The starting design is a 115-residue nanobody that sits against a SnoaL-like domain-containing protein from Paracoccaceae, covering a loop and the helical stretch beside it. Every structure and binding outcome here is a computational prediction, with no laboratory measurement behind it.

Target sequence: MSRLSMIDAWLNDVWGEGRLDRIDSLFATEAQANGLMPGLELRPEEFRELVPALRVHLRDIKITVLRHCETEDWLWTLLQIDGTAAQSGHHVCFNGQLAMRFEGDRIAEAYNNYDVIALFEEIELLPRDTIALCLSGESLA

Starting nanobody: QVQLVESGGALVQPGGSLRLSCAASGFTRSPSAMRWYRQAPGKEREWVAGMIVPIDLRSYEDSVKGRFTISRDDARNTVYLQMNSLKPEDTAVYYCNVFNGRSYWGQGTQVTVSS

In silico complex, binder last:
């Protein structure tokens, strides 16, 4: 199974199906996930506890790999994330990127960049047009 | 200047309990993560427990789950590790780690579980 096929299945097993047992099987012992919380590197054990926290807000998560590039031990993916807002029932769609360095068949480090402002606007935890308000100099704090 | 001071390590009998403390000072804002690691003689340092501070997300290594509890006193800027039902395998130097843009480490406190 290619690294791409493995990651595609893994993302949907973990996020879509809530298969937390899949997290430990993919990460190297000292692996860290970056970019999920500002400035914070998450250990696999911490990531395992973070997944349910998101799934409370977003149901029926499906992750689609739109593009990818693999060079040496790195795999980069451009992702589309679809789901259903738990409170409103409305469809949510946003994009993200995930870069991973492998040691053998395991992830040694991961870097996430998702459009979390779009997500939080769509699930109504941030006001609409948050970026435009901030660019105009308006403080939302 | 950031400083981390661990305390509470001791010699205890199997089945006993200890509470480790890590007093943090010199931080201008709340840490992003507070974690405990341990290193037994001849072994690699291993993660034991952690807390993602802004969302109070607590997690534990499988071998200590149900026996150890990580907690924090916001007012005193101190993180704790309550260790119950201690086993000889828990013998190690325990290190506090705080992440706030970078990692900071304490000097460690020795825990010995022996008859």
């Amino acid at each position: 199974m290619s690294r791409l096929s493995m990651i595609d299945a893994w993302l949907n097993d973990v996020w879509g199906e809530g298969r937390l047992d899949r997290i430990d099987s993919l990460f190297a012992t000292e692996a860290q996930a970056n970019g999920l919380m500002p400035g914070l590197e998450l250990r696999p054990e911490e990531f395992r506890e973070l997944v349910p926290a998101l799934r409370v807000h977003l149901r029926d998560i499906k992750i689609t790999v739109l593009r990818h590039c693999e060079t040496e031990d790195w795999l980069w993916t451009l992702l589309q994330i679809d789901g259903t807002a738990a409170q409103s029932g409305h469809h949510v769609c946003f994009n993200g990127q995930l870069a991973m360095r492998f040691e053998g068949d395991r992830i040694a480090e991961a870097y996430n960049n998702y459009d979390v402002i779009a997500l939080f606007e769509e699930i109504e935890l941030l006001p609409r047009d948050t970026i435009a308000l901030c660019l105009s100099g308006e403080s939302l704090a | 200047q950031v400083q981390l001071v661990e305390s509470g390590g001791a010699l205890v009998q199997p089945g006993g309990s200890l509470r480790l403390s890590c007093a943090a000072s010199g931080f201008t804002r709340s840490p992003s993560a507070m974690r405990w690691y341990r290193q037994a003689p001849g072994k690699e340092r291993e993660w034991v427990a952690g807390m993602i501070v802004p969302i109070d997300l607590r997690s534990y290594e499988d071998s200590v789950k149900g026996r150890f509890t990580i907690s924090r006193d916001d007012a005193r800027n101190t993180v704790y590790l309550q260790m119950n039902s201690l086993k000889p395998e828990d013998t190690a130097v325990y290190y506090c780690n705080v992440f706030n843009g970078r990692s900071y480490w304490g000097q460690g406190t020795q825990v010995t579980v022996s008859s």

Numbering runs sequentially along each chain, without an antibody numbering scheme. The binder's A33, I52 and F99 gather around the target's L40, while its R35 hydrogen-bonds to the backbone of target E41 and forms a salt bridge with target E46. Binder W47, L57 and S59 rest along the target's R43, E45, E46, E49 and L50. Framework residues D62 and K65 pair with target R48 and E49, respectively.

Each step edits the baseline, meaning the best design so far, and is compared with it.

Q: Binder G101, in CDR3, has no steady contact with the target. Does G101→Q improve predicted binding, or is it a liability?

A: Neither; it's about neutral, and the baseline stays. The glutamine only grazes target G39. Elsewhere, binder F99 picks up target E41, while binder K65 loses its salt bridge to target E49. The new side chain seems to find little to hold.

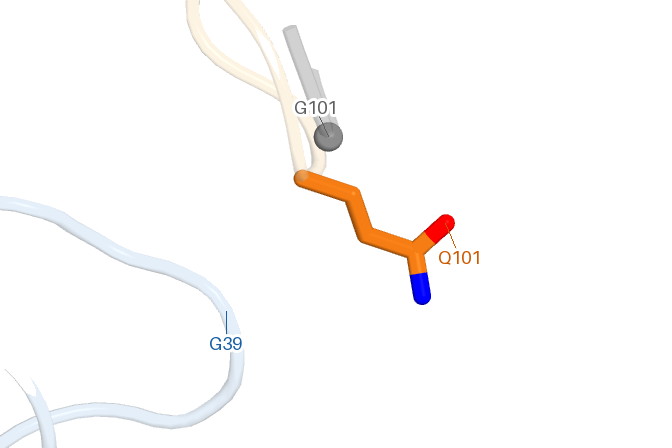
G101→Q near target G39, with the old side chain gray, the new one orange and target residues blue. These views use one predicted model apiece and draw its polar contacts as dashes; the text counts only contacts that most of the models share.

Q: In CDR2, I52 lies against target L40 and L42; in CDR3, F99 lies against target G39 and L40. Is I52→Y/F99→W predicted to be a stronger binder, a weaker binder, or no change?

A: A weaker binder, so both edits are dropped. The variant has no reliable placement on the target. Two larger aromatics may crowd the space around target L40, though neither can be blamed individually.

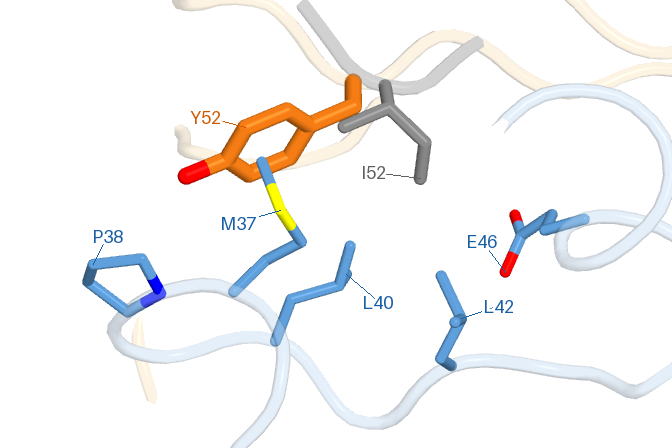
I52→Y with target M37, P38, L40, L42 and E46.

Q: L57, in CDR2, rests on target E49 and L50. Is predicted binding diminished in the L57→K variant?

A: Yes, greatly diminished, and the baseline stands. No dependable bound arrangement emerges. A lysine beside a glutamate looks attractive, but this position also covers target L50, which probably calls for a branched hydrocarbon.

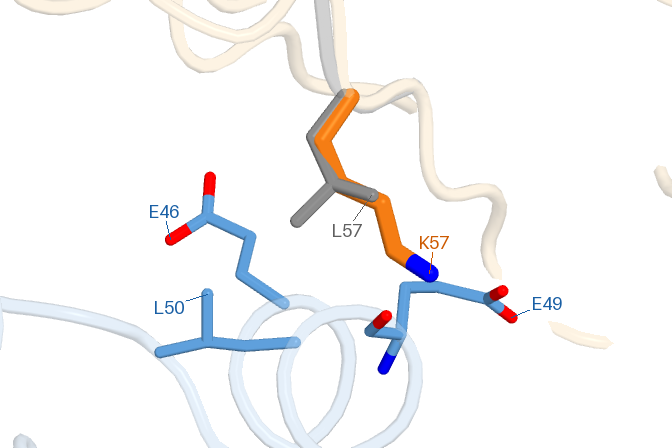
L57→K overlaid on the baseline's pose, with target E46, E49 and L50.

Q: In CDR2, G50 just brushes target E46, and R58 just brushes target E49. Evaluate G50→D/R58→K: better binder, worse binder, or equivalent?

A: A far worse binder in the prediction, with no settled pose, and it is discarded. Aspartate adds bulk and negative charge near target E46, which makes it the likelier culprit, but this step cannot separate the two edits.

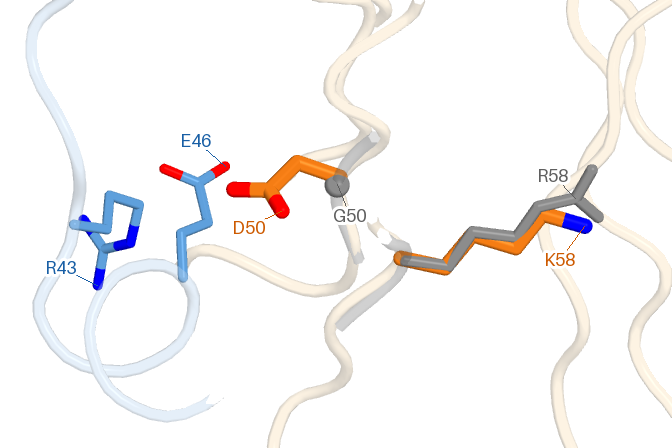
G50→D/R58→K overlaid on the baseline's pose, with target R43 and E46.

Q: S59, in CDR2, sits against target E46. What is the net effect of S59→R on predicted binding?

A: A large net loss, so serine stays. The variant's position on the target is uncertain. Although glutamates lie nearby, arginine may be too long for a spot this close to the helix.

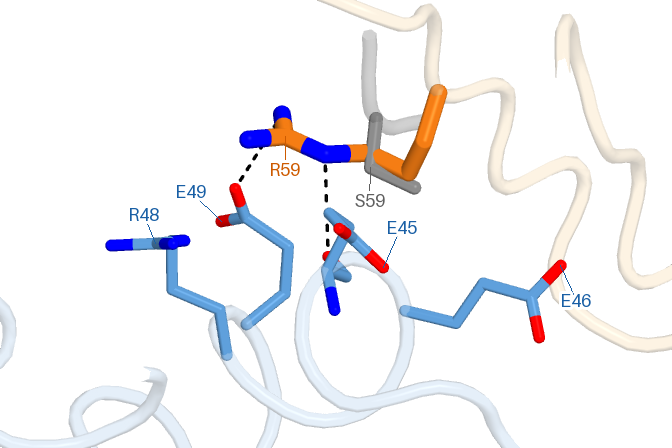
S59→R with target E45, E46, R48 and E49.

Q: R35, in CDR1, holds the backbone of target E41 and pairs with target E46. Does R35→Y help predicted binding, or is it a liability?

A: It's a liability and is not kept. No trustworthy pose is found. Tyrosine can donate a hydrogen bond, but it has no positive charge to offer target E46, a plausible reason for the loss.

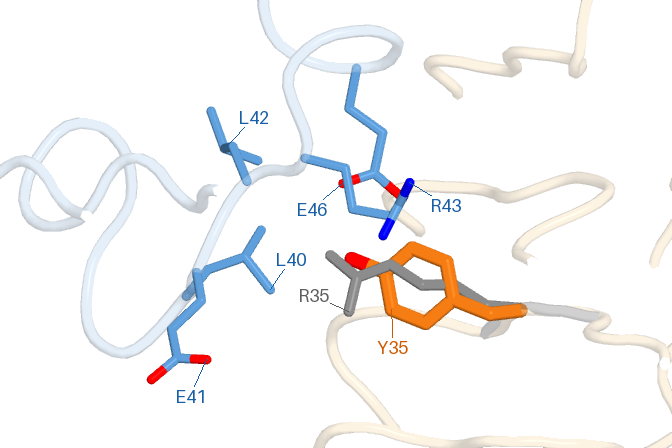
R35→Y overlaid on the baseline's pose, with target L40, E41, L42, R43 and E46.

Q: Take the same arginine, linking target E41 and E46. Which predicted bin does R35→F belong in: stronger binder, weaker binder, or no change?

A: Weaker binder, by a wide margin, and the baseline holds. The complex cannot be placed with confidence. Phenylalanine supplies neither charge nor a side-chain hydrogen bond, so the target's polar groups would probably go unsatisfied.

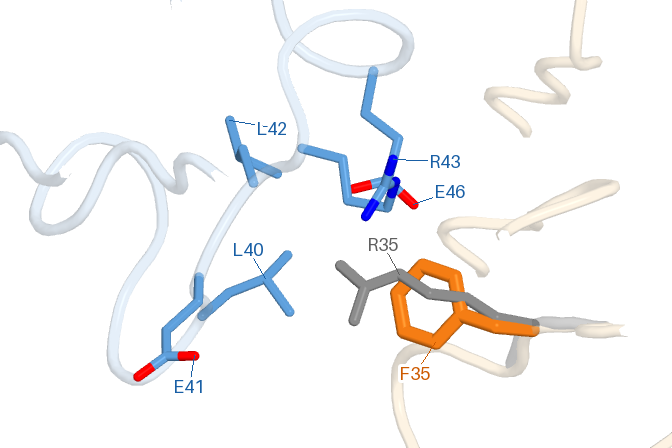
R35→F overlaid on the baseline's pose, with target L40, E41, L42, R43 and E46.

Q: S32, in CDR1, lightly touches target L40, and L57 covers target E49 and L50. Is predicted binding diminished in the S32→G/L57→I variant?

A: No; it is enhanced, and this becomes the baseline. G32 and I57 touch the same target residues as their predecessors. Binder F99 trades target G39 for E41, and the salt bridges from binder D62 and K65 disappear, suggesting they are dispensable. Isoleucine may fit the helix better, or glycine may let CDR1 relax; the credit belongs to the pair.

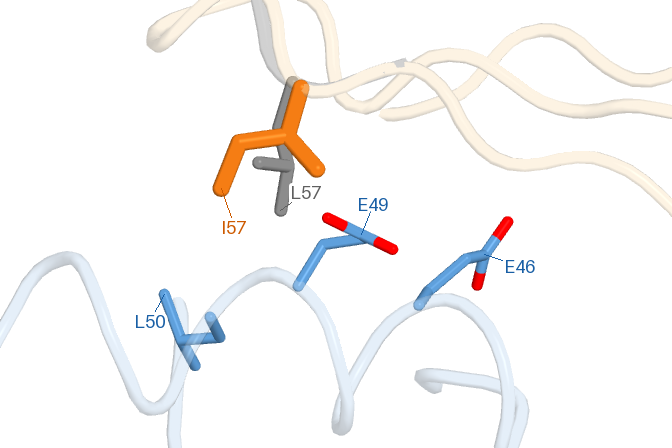
L57→I with target E46, E49 and L50.

Q: In this baseline, R35 still engages target E41 and E46, while S59 leans on target E45. Evaluate R35→T/S59→N: better, worse, or equivalent?

A: Predicted to be far worse, with no reliable pose, so neither edit survives. Threonine is short and uncharged, and losing the arginine could account for the result. The asparagine's own effect remains unknown.

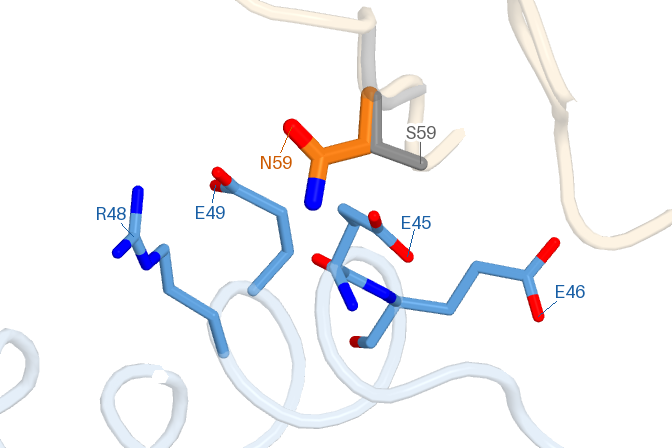
S59→N overlaid on the baseline's pose, with target E45, E46, R48 and E49.

Q: R35 has its hydrogen bond to target E41 and its salt bridge to target E46. What is the net effect of R35→D on predicted binding?

A: A large net loss, and arginine remains. The variant finds no convincing seat. Reversing the charge would replace attraction to target E46 with repulsion, and aspartate cannot donate the hydrogen bond.

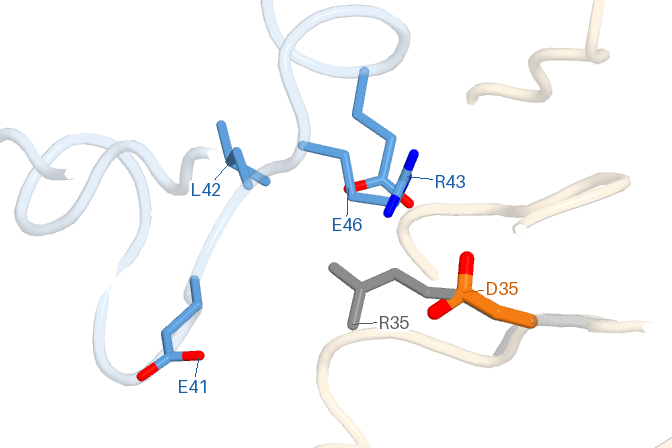
R35→D overlaid on the baseline's pose, with target E41, L42, R43 and E46.

Q: G101 now lies just within reach of target G39. On this baseline, does G101→Q improve predicted binding, or is it a liability?

A: Neither; it's roughly neutral, and glycine stays. Q101 forms a backbone-to-backbone hydrogen bond with target G39. Such a bond needs no particular side chain, and here it brings no evident advantage.

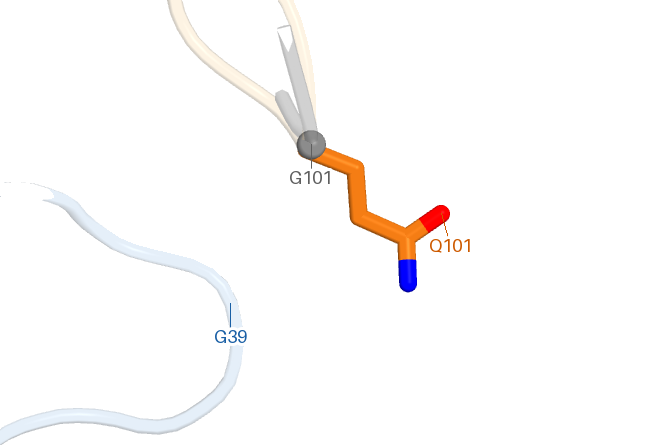
G101→Q with target G39.

Q: With S59 resting on target E45, sort S59→R on this baseline: predicted stronger binder, weaker binder, or no change?

A: A much weaker binder, again set aside, and again without a dependable pose. The repeat supports the inference that nearby negative charge cannot make up for a poor fit.

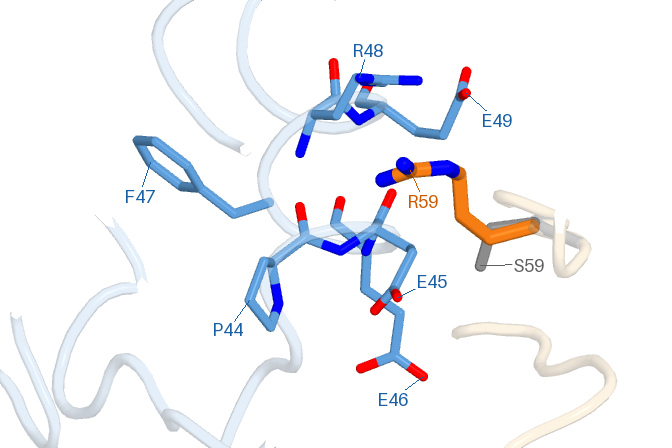
S59→R overlaid on the baseline's pose, with target P44, E45, E46, F47, R48 and E49.

Q: Start once more from S59 against target E45. Is predicted binding diminished in the S59→T variant?

A: No, it is essentially undiminished, but no better, so the baseline stays. Threonine touches target E45, E46 and E49, while binder I52 loses target L40. A small hydroxyl-bearing side chain appears to suit the space, though touching more residues yields no net gain.

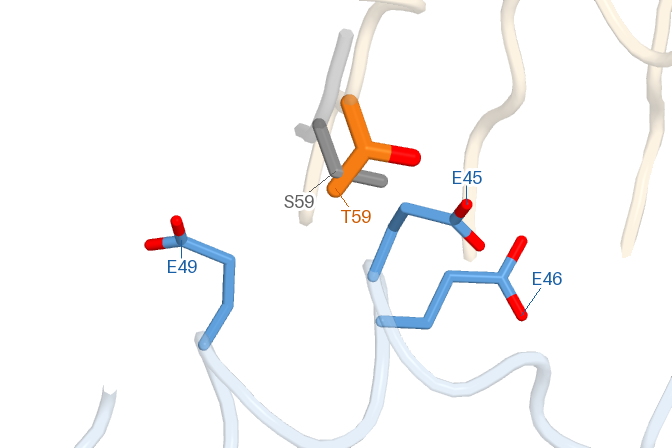
S59→T with target E45, E46 and E49.

Q: F99 lies against target L40 and E41. Evaluate F99→Q: better binder, worse binder, or equivalent?

A: A better binder by prediction, and the new baseline. Glutamine keeps the contact with target L40 and hydrogen-bonds to the backbone of target E41. Binder A33 settles onto target L40 and binder G101 bonds backbone to backbone with target G39, while binder I52 loses target L40 and E46. The amide probably satisfies an exposed loop backbone in a way that a phenyl ring cannot.

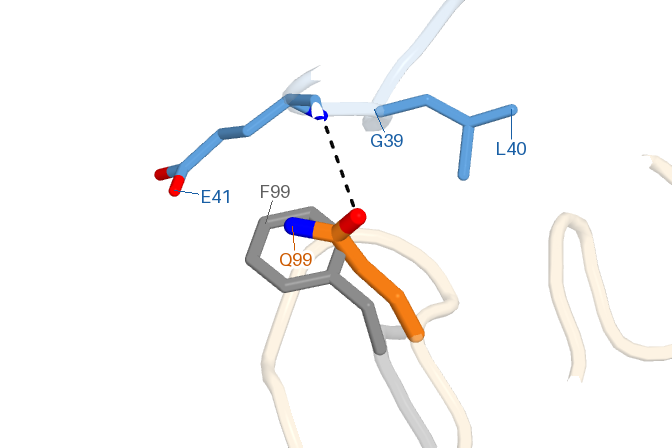
F99→Q with target G39, L40 and E41.

Q: R35 ties together target E41 and E46, and G101 has its backbone bond to target G39. What is the net effect of R35→H/G101→Q on predicted binding?

A: A large net loss, with no well-defined pose, and both edits are dropped. G101→Q is neutral alone on earlier baselines, so suspicion falls on the histidine, which is shorter than arginine and mostly uncharged at neutral pH.

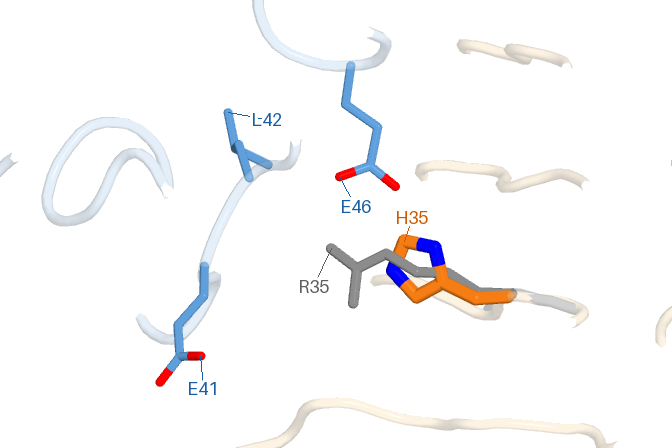
R35→H overlaid on the baseline's pose, with target E41, L42 and E46.

Q: R35 now shares the backbone of target E41 with binder Q99, and still pairs with target E46. Does R35→Y improve predicted binding here, or is it a liability?

A: It's a severe liability, and the baseline is unchanged. No credible pose emerges. Having Q99 on the same loop apparently does not replace the arginine's reach and charge.

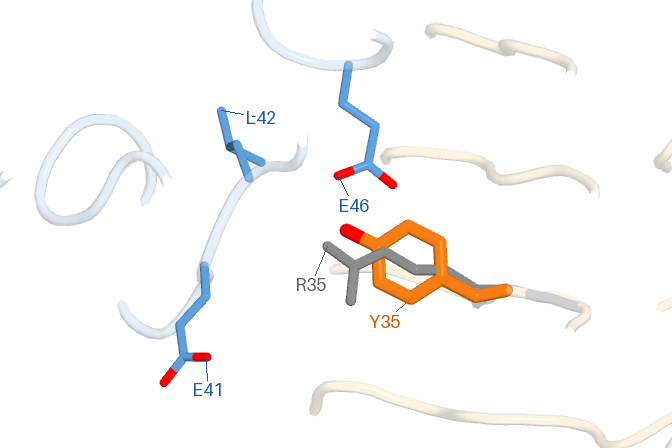
R35→Y overlaid on the baseline's pose, with target E41, L42 and E46.

Q: R58 makes only glancing contact with target E49. Sort R58→L by its prediction: stronger binder, weaker binder, or no change?

A: Stronger binder, and it becomes the baseline. Leucine likewise hardly reaches target E49, and binder I55 loses its contact with target M37. The contacts don't explain this gain; an effect on the shape of CDR2 is only a guess.

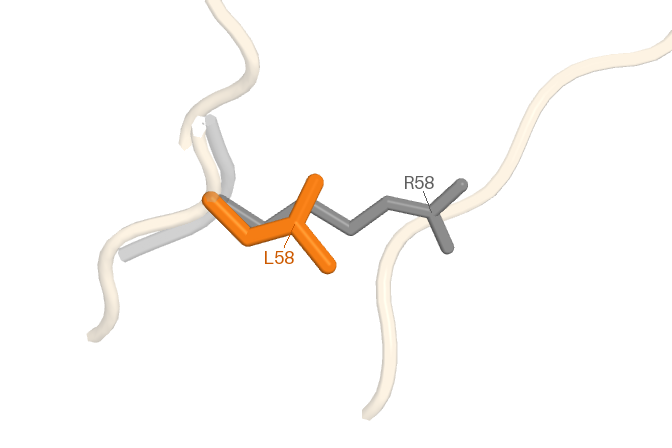
R58→L, with no target residue close enough to be drawn.

Q: S59 now nestles against target E45 and E46. Is predicted binding diminished in the S59→G variant?

A: Yes, sharply diminished, so serine is kept. Glycine only skims target E45, even though binder W47 gains target E46 and binder I52 regains target L40. Removing the side chain may leave a gap or loosen the strand. Taken with the arginine and threonine results, this suggests a narrow size preference.

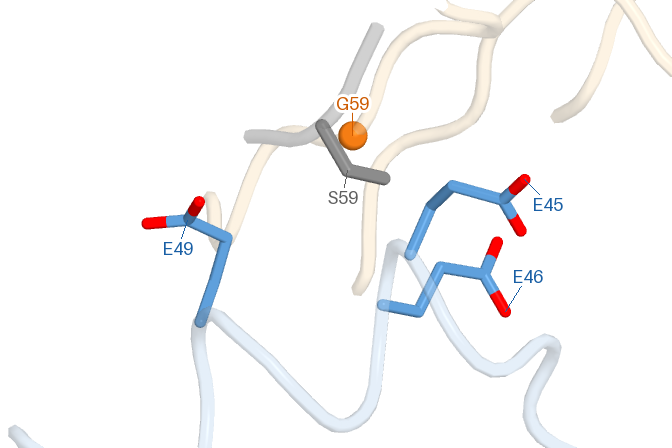
S59→G with target E45, E46 and E49.

The best design overall carries S32→G/L57→I/R58→L/F99→Q. It is predicted to bind far better than the start, although its modelled interface is only moderately confident.

Final nanobody: QVQLVESGGALVQPGGSLRLSCAASGFTRSPGAMRWYRQAPGKEREWVAGMIVPIDILSYEDSVKGRFTISRDDARNTVYLQMNSLKPEDTAVYYCNVQNGRSYWGQGTQVTVSS

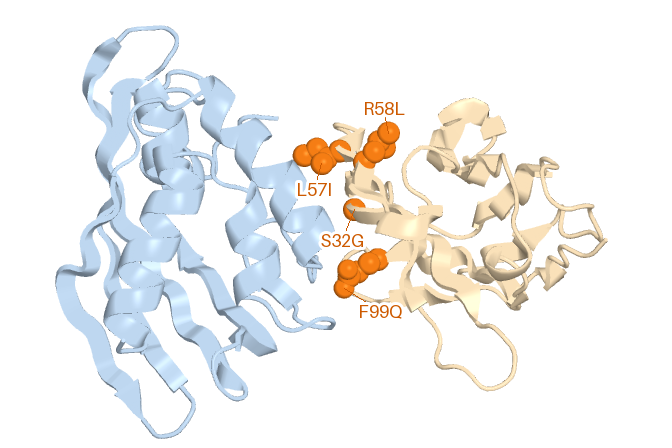
The whole final complex, with the target pale blue, the binder pale orange and side chains that differ from the start as orange spheres.

What does this target want from a binder? The predictions favor arginine at binder position 35, reaching both the backbone of target E41 and the carboxylate of target E46; every variant lacking it fares worse. They favor glutamine at 99, which packs against the target's loop and hydrogen-bonds to it. Glycine suffices at 101, where the bond to target G39 comes from the backbone.

Around these polar contacts, the modelled interface uses binder A33 on target L40, binder I52 on target L42, and binder W47 on target R43 and E45. Binder position 57 suits a branched hydrophobic residue over target L50, with isoleucine favored in combination with G32. Position 59 suits serine or threonine, and leucine is favored over arginine at 58 for reasons the contacts leave open.

The predictions argue against enlarging binder positions 52 and 99 together, against G50→D/R58→K, and against stripping 59 down to glycine. They also discourage adding positive charge simply because the target's helix is acidic: lysine at 57 and arginine at 59 both bring large predicted losses, probably because a charge helps only where its side chain also fits.